Fitting an antibody to a charged loop on a HARE-type helix-turn-helix domain

This site posed a problem of mixed chemistry. A loop presented a proline beside a negatively charged glutamate, with lysines and hydrophobic side chains on the neighbouring helix and strands. Covering nonpolar surface generally favours binding, but covering a charge strips away its water, so a binder has to offer polar partners in return.

The target was a bacterial HTH HARE-type domain-containing protein, and the binder was an antibody Fv. All structures and binding changes described here were predicted by computation, and none was observed experimentally.

Target sequence: MDIKEKSIYAVSLLKEAILEVIKQNPEGIINNEIARLLKLESDFEGNQKNYLSWSVVGLLVNEGKVKYKKVGSRKLYFIG

Starting antibody: VH: QVQLVQSGAEVKKPGASVKVSCKAFGYNFTEGFMHWVRQAPGQGLEWVGWIYLDDGVTNYAQKFQGRVTMTRDTSISTAYMELSRLRSDDTAVYYCARLLLEESYTRIWGQGTMVTVSS VL: DIQMTQSPSSVSASVGDRVTIACRASESNELFTNWYQQRPGKAPQLLIYAADLLQSGVPSRFSGSGSGTDFTLTINSLQPEDFATYYCQQTVSGPWTFGGGTKLEIK

Computed backbone of the complex, before any changes:
């Protein structure tokens, strides 16, 4: 598997895992909890921003597989 | 107008089974989950479980594992809850309910189905 | 999992009164804390979601507050249609957990 194929495959596996977590939370889930449950916690400049999981969630939103609703100041993610 | 309409009241003997239906109107049936909640006379609300309407995957409260089956028929936009080996303390109103995101994060409920289990 | 303790179990009040109902959760999840009204013979109706956000169409005399594990529902200037049973709910992790309910009766 070449380098490009490896990156596409890794992202597909992350998408599958994140979709399963979101599906197991019918009432919505925030990105920080997705990261915690899948051990995808990631720091940016010394702060746990969890951009790794958030970026993959964003791909799933763009694909129409995940949607979100703002509840207060938070985005809750749902199966789309 | 989004609406959930349930089947009519049932009277059953101990040991029998009951199957309650919940028909959805006015939205995309297969997107999201259907929850089932029951309420014994004069008592509080008790969650029974959920079904994901797209693929039929279920999650049941531990108390009902082995006695409850939730299904759906997407061709008629209908969810079902079947409870087997009925006993008198299963006497309750059974509700279907679901989350609607388009209506300001609201919950809609069916009108309820009374199930009476008596000798 | 989550346990919800609701108090009081009943309250008698008059039209125009202010009523406060309390709910304590075993774990903190205000984002997933809701309040319902149930009138006799009817399905529950959502009043408040995410602890303090008023559902569309619900009168402003209803308000919710709380964070951490302690939550309240307040009804200001009680109206005749408010005599009902009220439930708190938490939906974190997918299962629905309800408080035991508070029956609001006319004095």
């Amino acid at each position: 598997m070449d380098i490009k194929e490896k990156s596409i495959y890794a992202v597909s596996l992350l998408k599958e895992a994140i979709l399963e977590v979101i599906k197991q939370n019918p009432e919505g889930i925030i990105n920080n909890e997705i990261a915690r449950l899948l051990k995808l916690e990631s720091d940016f400049e010394g702060n746990q921003k969890n951009y790794l999981s958030w970026s993959v969630v964003g791909l799933l939103v763009n694909e129409g597989k995940v949607k979100y609703k703002k509840v207060g100041s938070r985005k809750l993610y749902f199966i789309g | 107008q989004v609406q959930l309409v349930q089947s009519g009241a049932e009277v059953k003997k101990p040991g029998a089974s009951v199957k309650v239906s919940c028909k959805a109107f006015g939205y995309n049936f297969t997107e999201g989950f259907m929850h089932w909640v029951r309420q014994a006379p004069g008592q509080g609300l008790e969650w029974v479980g959920w079904i994901y309407l797209d693929d039929g995957v279920t999650n049941y409260a531990q108390k009902f594992q082995g006695r409850v089956t939730m299904t759906r028929d997407t061709s008629i936009s209908t969810a079902y809850m079947e409870l087997s080996r009925l006993r008198s303390d299963d006497t309750a109103v059974y509700y279907c309910a679901r989350l609607l995101l388009e209506e300001s994060y609201t919950r809609i409920w069916g009108q309820g189905t009374m199930v009476t289990v008596s000798s | 999992d989550i346990q919800m303790t609701q108090s009081p179990s009943s309250v008698s009040a008059s039209v125009g009164d202010r009523v406060t109902i309390a709910c304590r959760a075993s774990e903190s999840n205000e984002l997933f804390t809701n309040w319902y009204q149930q009138r006799p013979g009817k399905a529950p109706q959502l009043l408040i979601y995410a602890a303090d956000l008023l559902q569309s169409g619900v009168p402003s005399r209803f308000s919710g507050s709380g964070s951490g594990t302690d939550f309240t529902l307040t009804i200001n200037s009680l109206q005749p249609e408010d005599f009902a049973t009220y439930y708190c709910q938490q939906t974190v992790s997918g299962p629905w957990t309800f408080g035991g309910g508070t029956k609001l009766e006319i004095k």

HC and LC mark the antibody's heavy and light chains, each numbered sequentially. At the start, target Glu27 formed a salt bridge with HC Arg107, took hydrogen bonds from HC His35 and LC Trp96, and lay against LC Thr91. HC Phe33 and HC Trp50 covered target Pro26, while HC Asp55 and HC Glu31 paired with target Lys23 and Lys67, respectively. Each variant was made from, and compared with, the best design so far, called the parent.

The first variant combined HC His35Asn with LC Thr91Lys and was predicted to bind more weakly. Both original residues had contacted target Glu27. The variant could not be placed reliably on the target, so its contacts were unknown, and neither replacement could be blamed alone. The parent was kept.

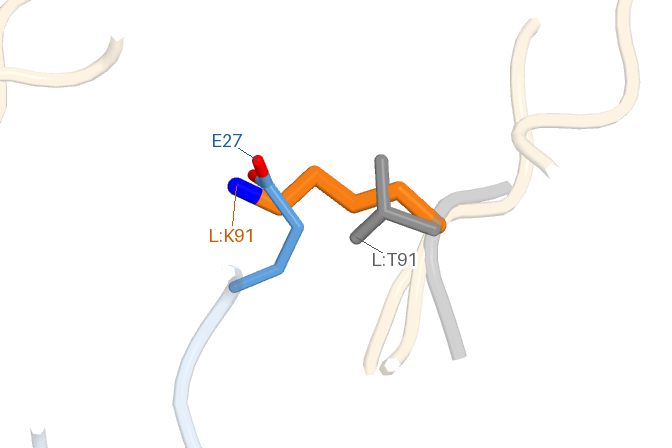
LC Thr91Lys is laid onto the parent's pose near target Glu27, with the old side chain in gray, the new one in orange and the target in blue. The close-ups each come from a single predicted structure, whose polar contacts are dashed; the discussion ignores those that don't recur across predictions.

HC Phe33Tyr, in CDR-H1, was predicted to bind more tightly. The ring still rested against target Lys23 and Pro26, and it added a hydrogen bond to the Lys23 backbone. The hydroxyl may have made a bulky ring easier to accommodate beside that polar backbone. Nearby, HC His35 traded its bond to target Glu27 for contact with Pro26. This variant became the parent.

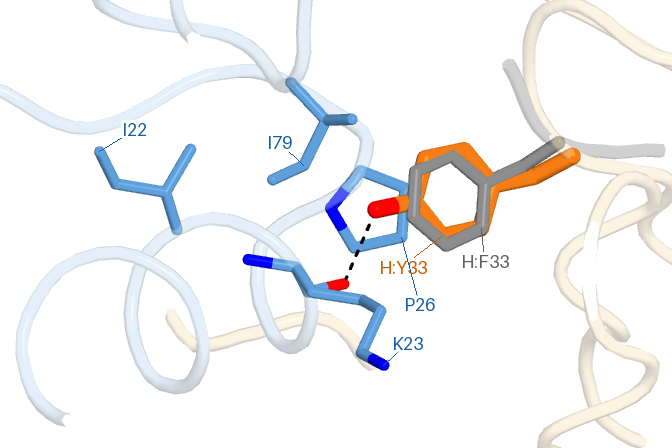
HC Phe33Tyr is shown with target Ile22, Lys23, Pro26 and Ile79.

With HC His35Gln, the antibody was predicted to bind far more weakly, and the histidine stayed. In the parent it had touched target Pro26. No dependable arrangement of the complex emerged with the more flexible glutamine, so the contacts could not explain the loss.

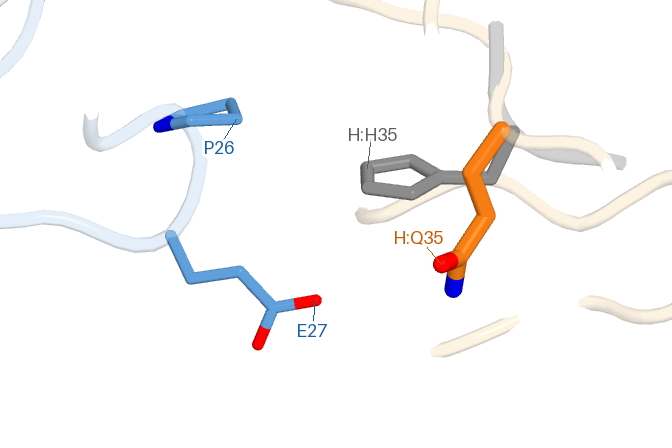
HC His35Gln appears beside target Pro26 and Glu27.

LC Pro95Arg, in CDR-L3, gave a variant predicted to bind more tightly. Neither residue made lasting contact with the target, but LC Thr91 gained a hydrogen bond to target Glu27, while HC His35 lost its contact with target Pro26. Proline restricts the backbone, so removing it may have let the loop settle differently. LC Arg95 was carried forward alongside HC Tyr33.

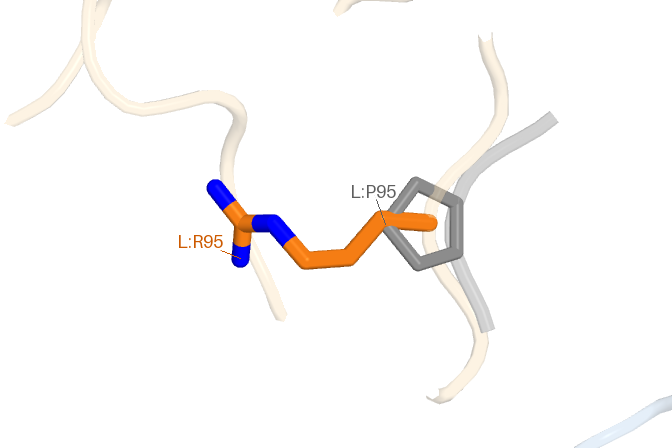
LC Pro95Arg is shown with no target residue close enough to draw.

The CDR-H3 variant HC Leu99Gln was predicted to bind more weakly. In this parent, leucine lay against target Pro26 and Glu27. Glutamine stayed against Pro26 and hydrogen-bonded to its backbone, and other residues gained bonds to the Glu27 backbone. However, Glu27 lost its salt bridge with HC Arg107 and its hydrogen bond with LC Thr91. Backbone bonds were probably poor compensation for leaving a charge less well partnered. Leucine was retained.

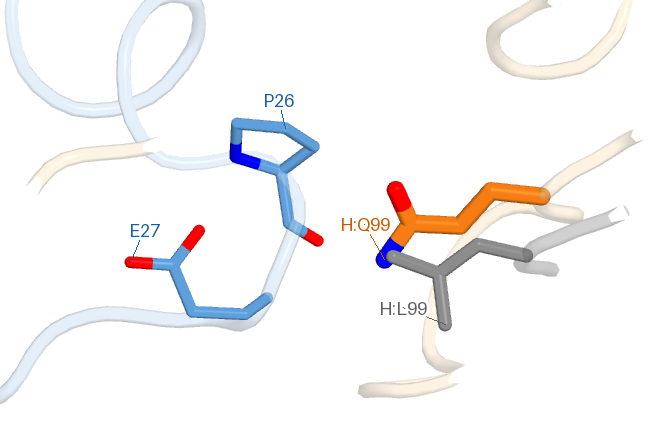
HC Leu99Gln is drawn with target Pro26 and Glu27.

Pairing HC Tyr105Val with LC Phe32Tyr produced a variant predicted to bind more weakly. HC position 105 shifted its contact from target Val71 to Lys69. In CDR-L1, the new tyrosine bonded to the backbone of target Ile30 but gave up the phenylalanine's packing against Glu27, Gly28 and Leu76. The bond from LC Thr91 to target Glu27 also disappeared. Lost packing was a plausible cause, though the replacements could not be judged separately, and neither was kept.

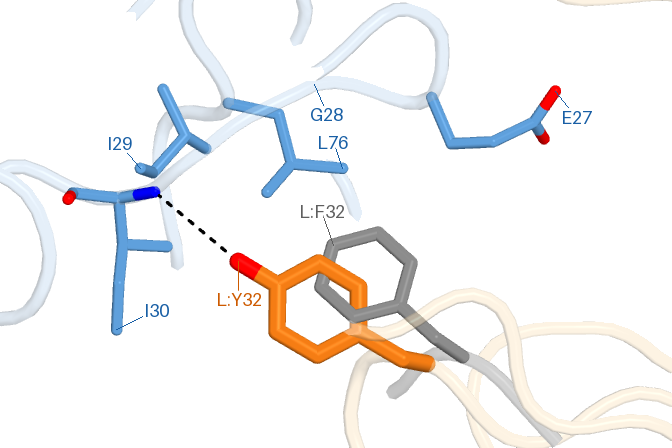
LC Phe32Tyr is shown among target Glu27, Gly28, Ile29, Ile30 and Leu76.

The framework replacement LC Tyr49Ile left predicted binding about the same. Although the tyrosine had touched target Val71 in the starting design, neither it nor isoleucine held a consistent contact in this comparison. The parent remained as it was.

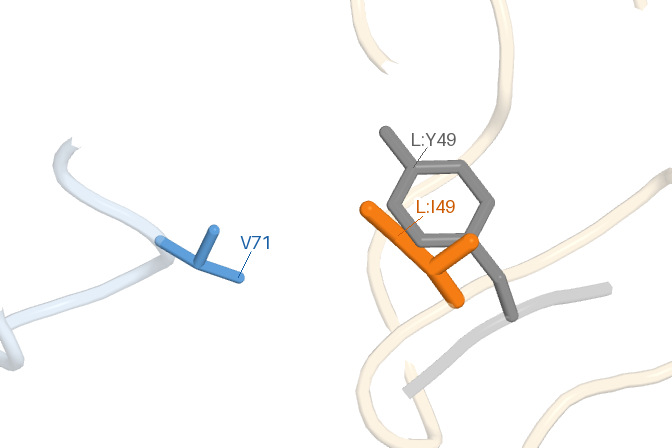
LC Tyr49Ile appears with target Val71.

HC Asn59Thr, in CDR-H2, was predicted to bind about as tightly as the parent. Asparagine had only grazed target Gln24, whereas threonine hydrogen-bonded to it. That bond may have been worth little more than the bonds to water it displaced. The replacement was not adopted.

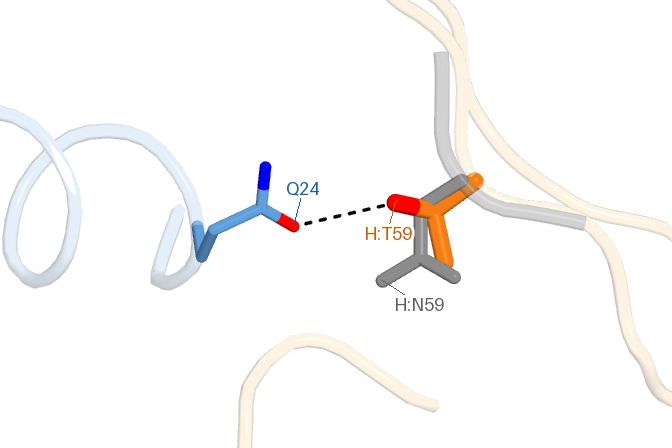
HC Asn59Thr is drawn beside target Gln24.

In the same loop, HC Tyr52Ile was predicted to bind more weakly. Both side chains leaned on target Lys23, so the contacts alone did not explain the difference. A flat aromatic ring may have covered the lysine's hydrocarbon stem better than a shorter, branched side chain could. Tyrosine stayed.

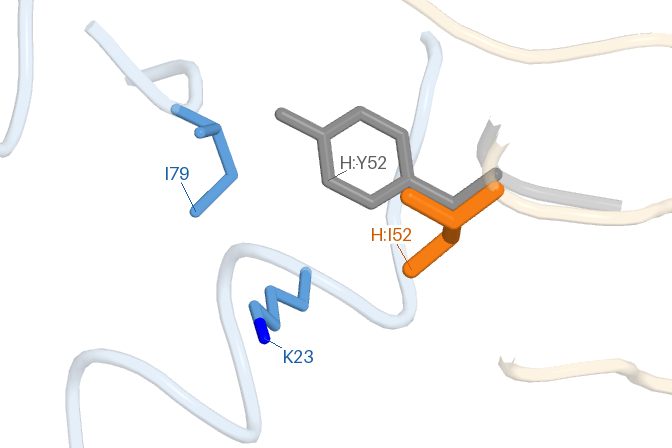
HC Tyr52Ile is shown with target Lys23 and Ile79.

A variant carrying HC Tyr33Phe and LC Ser93Val was predicted to bind far more weakly and was set aside. Phenylalanine still covered target Pro26 but could not hydrogen-bond to the Lys23 backbone. In CDR-L3, serine had brushed target Gln24 and Asn25, and valine now used its backbone to bond to Asn25. The direction agreed with the earlier preference for tyrosine over phenylalanine, but the large drop could not be assigned to the missing hydroxyl alone.

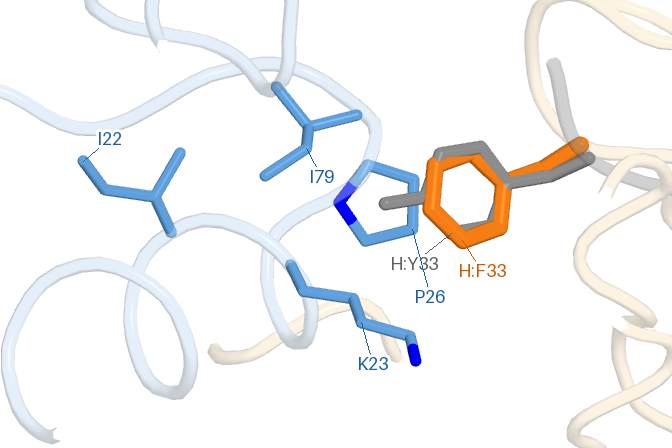
HC Tyr33Phe appears with target Ile22, Lys23, Pro26 and Ile79.

HC Tyr33Ala made essentially no difference to predicted binding. Alanine lost the bond to the target Lys23 backbone yet still reached Pro26. HC Glu31 regained its salt bridge with target Lys67, and target Glu27 recovered its hydrogen bond with HC His35 while losing those with LC Thr91 and LC Trp96. The tyrosine thus appeared dispensable, perhaps because a small side chain allowed compensating contacts. The parent kept HC Tyr33.

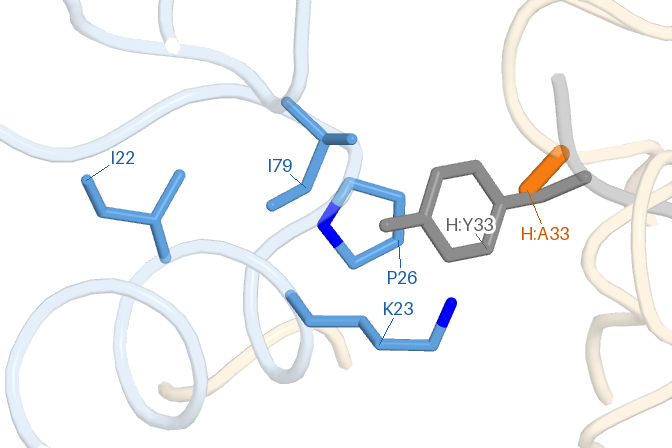
HC Tyr33Ala is drawn with target Ile22, Lys23, Pro26 and Ile79.

With HC Tyr33Val and HC Ser104Gly together, the antibody was predicted to bind more tightly. Valine kept the contact with target Pro26, and HC Tyr52 took over the hydrogen bond to the target Lys23 backbone. In CDR-H3, serine had lain against target Phe78, whereas glycine only skimmed Lys69. As with alanine, HC Glu31 paired with target Lys67 and HC His35 bonded to target Glu27, although some packing on target Gln24 and Glu27 was lost. The smaller residues may have let their neighbours fit better, but neither could take sole credit. Both entered the new parent.

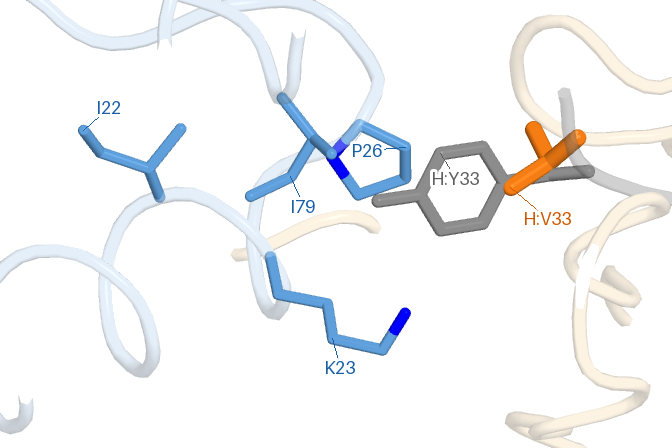
HC Tyr33Val is shown beside target Ile22, Lys23, Pro26 and Ile79.

On this parent, HC His35Lys was predicted to bind more weakly. Histidine's hydrogen bond to target Glu27 gave way to packing and a salt bridge, and HC Tyr105 gained a bond to that glutamate's backbone. These contacts did not account for the result. Since HC Arg107 already paired with the glutamate, burying another positive charge may have cost more than it returned. Histidine was retained.

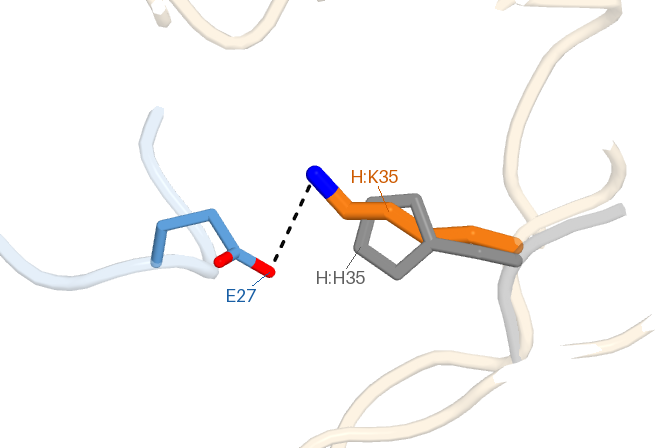
HC His35Lys appears next to target Glu27.

HC His35Gln, made again on the current parent, was predicted to bind about equally well and was not carried forward. Glutamine preserved histidine's hydrogen bond to target Glu27, suggesting that another neutral donor could serve. The same replacement had been very damaging before HC Val33, HC Gly104 and LC Arg95 were present, so its effect depended on its surroundings.

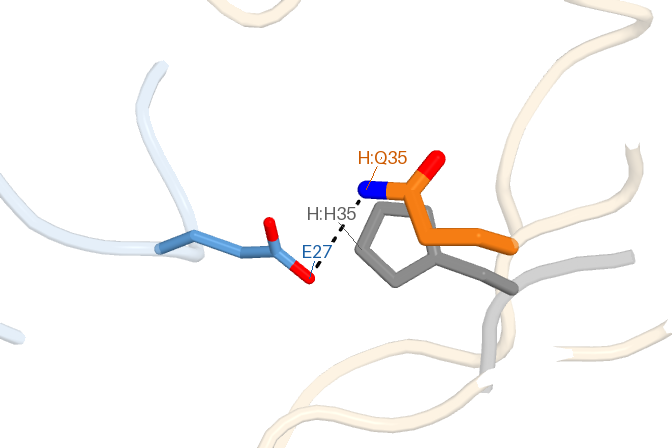
HC His35Gln is drawn with target Glu27.

For LC Thr91Asn, in CDR-L3, predicted binding was roughly unchanged. Threonine and asparagine are both small and polar, and both rested against target Glu27, which probably made them interchangeable here. The parent was kept.

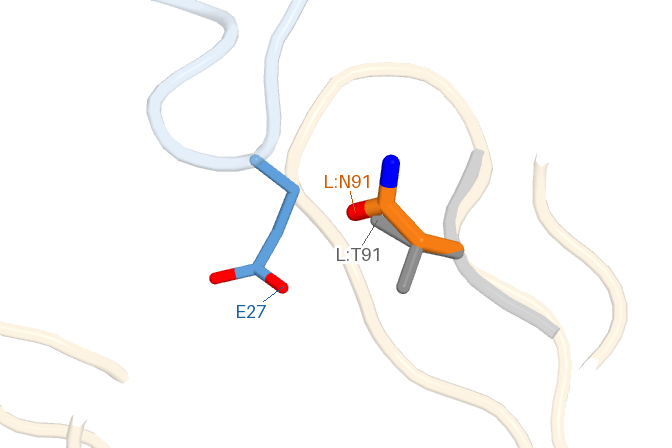
LC Thr91Asn is shown beside target Glu27.

The best design overall differed from the start by HC Phe33Val, HC Ser104Gly and LC Pro95Arg. It was predicted to bind far more tightly than the starting antibody, with moderate confidence in the modelled interface.

Final antibody: VH: QVQLVQSGAEVKKPGASVKVSCKAFGYNFTEGVMHWVRQAPGQGLEWVGWIYLDDGVTNYAQKFQGRVTMTRDTSISTAYMELSRLRSDDTAVYYCARLLLEEGYTRIWGQGTMVTVSS VL: DIQMTQSPSSVSASVGDRVTIACRASESNELFTNWYQQRPGKAPQLLIYAADLLQSGVPSRFSGSGSGTDFTLTINSLQPEDFATYYCQQTVSGRWTFGGGTKLEIK

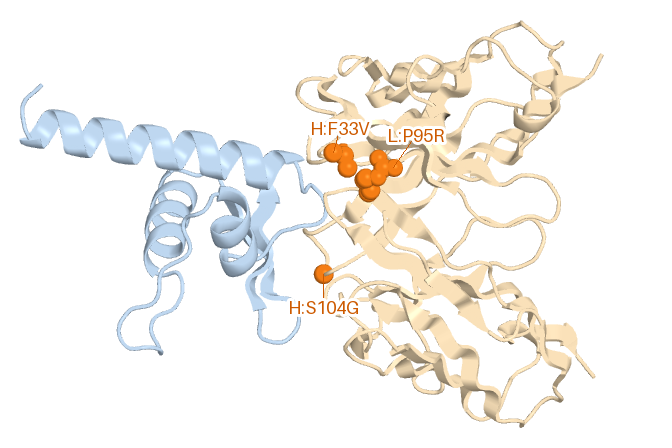
The whole final complex is shown with the target in pale blue, the antibody in pale orange and the side chains that differ from the start as orange spheres.

The predictions favoured a binder that met target Glu27 with a positive partner, HC Arg107, and a neutral hydrogen-bond donor at HC position 35, with LC Trp96 and a small polar residue at LC position 91 alongside. Target Pro26 was covered by HC Val33, HC Trp50 and HC Tyr52. That tyrosine also lay against target Lys23 and bonded to its backbone, while acidic HC Asp55 and HC Glu31 paired with target Lys23 and Lys67. On the strands, HC Leu99 and HC Leu101 covered target Phe78, LC Leu31 and LC Phe32 covered target Leu76, and HC Tyr105 and LC Leu53 met target Val71.

The predictions also favoured a compact side chain at HC position 33 together with glycine at HC position 104, and arginine over proline at LC position 95, apparently for indirect reasons. They argued against lysine at HC position 35, isoleucine in place of the ring at HC position 52, and hydrogen bonds gained at the expense of nonpolar packing or the salt bridge to target Glu27.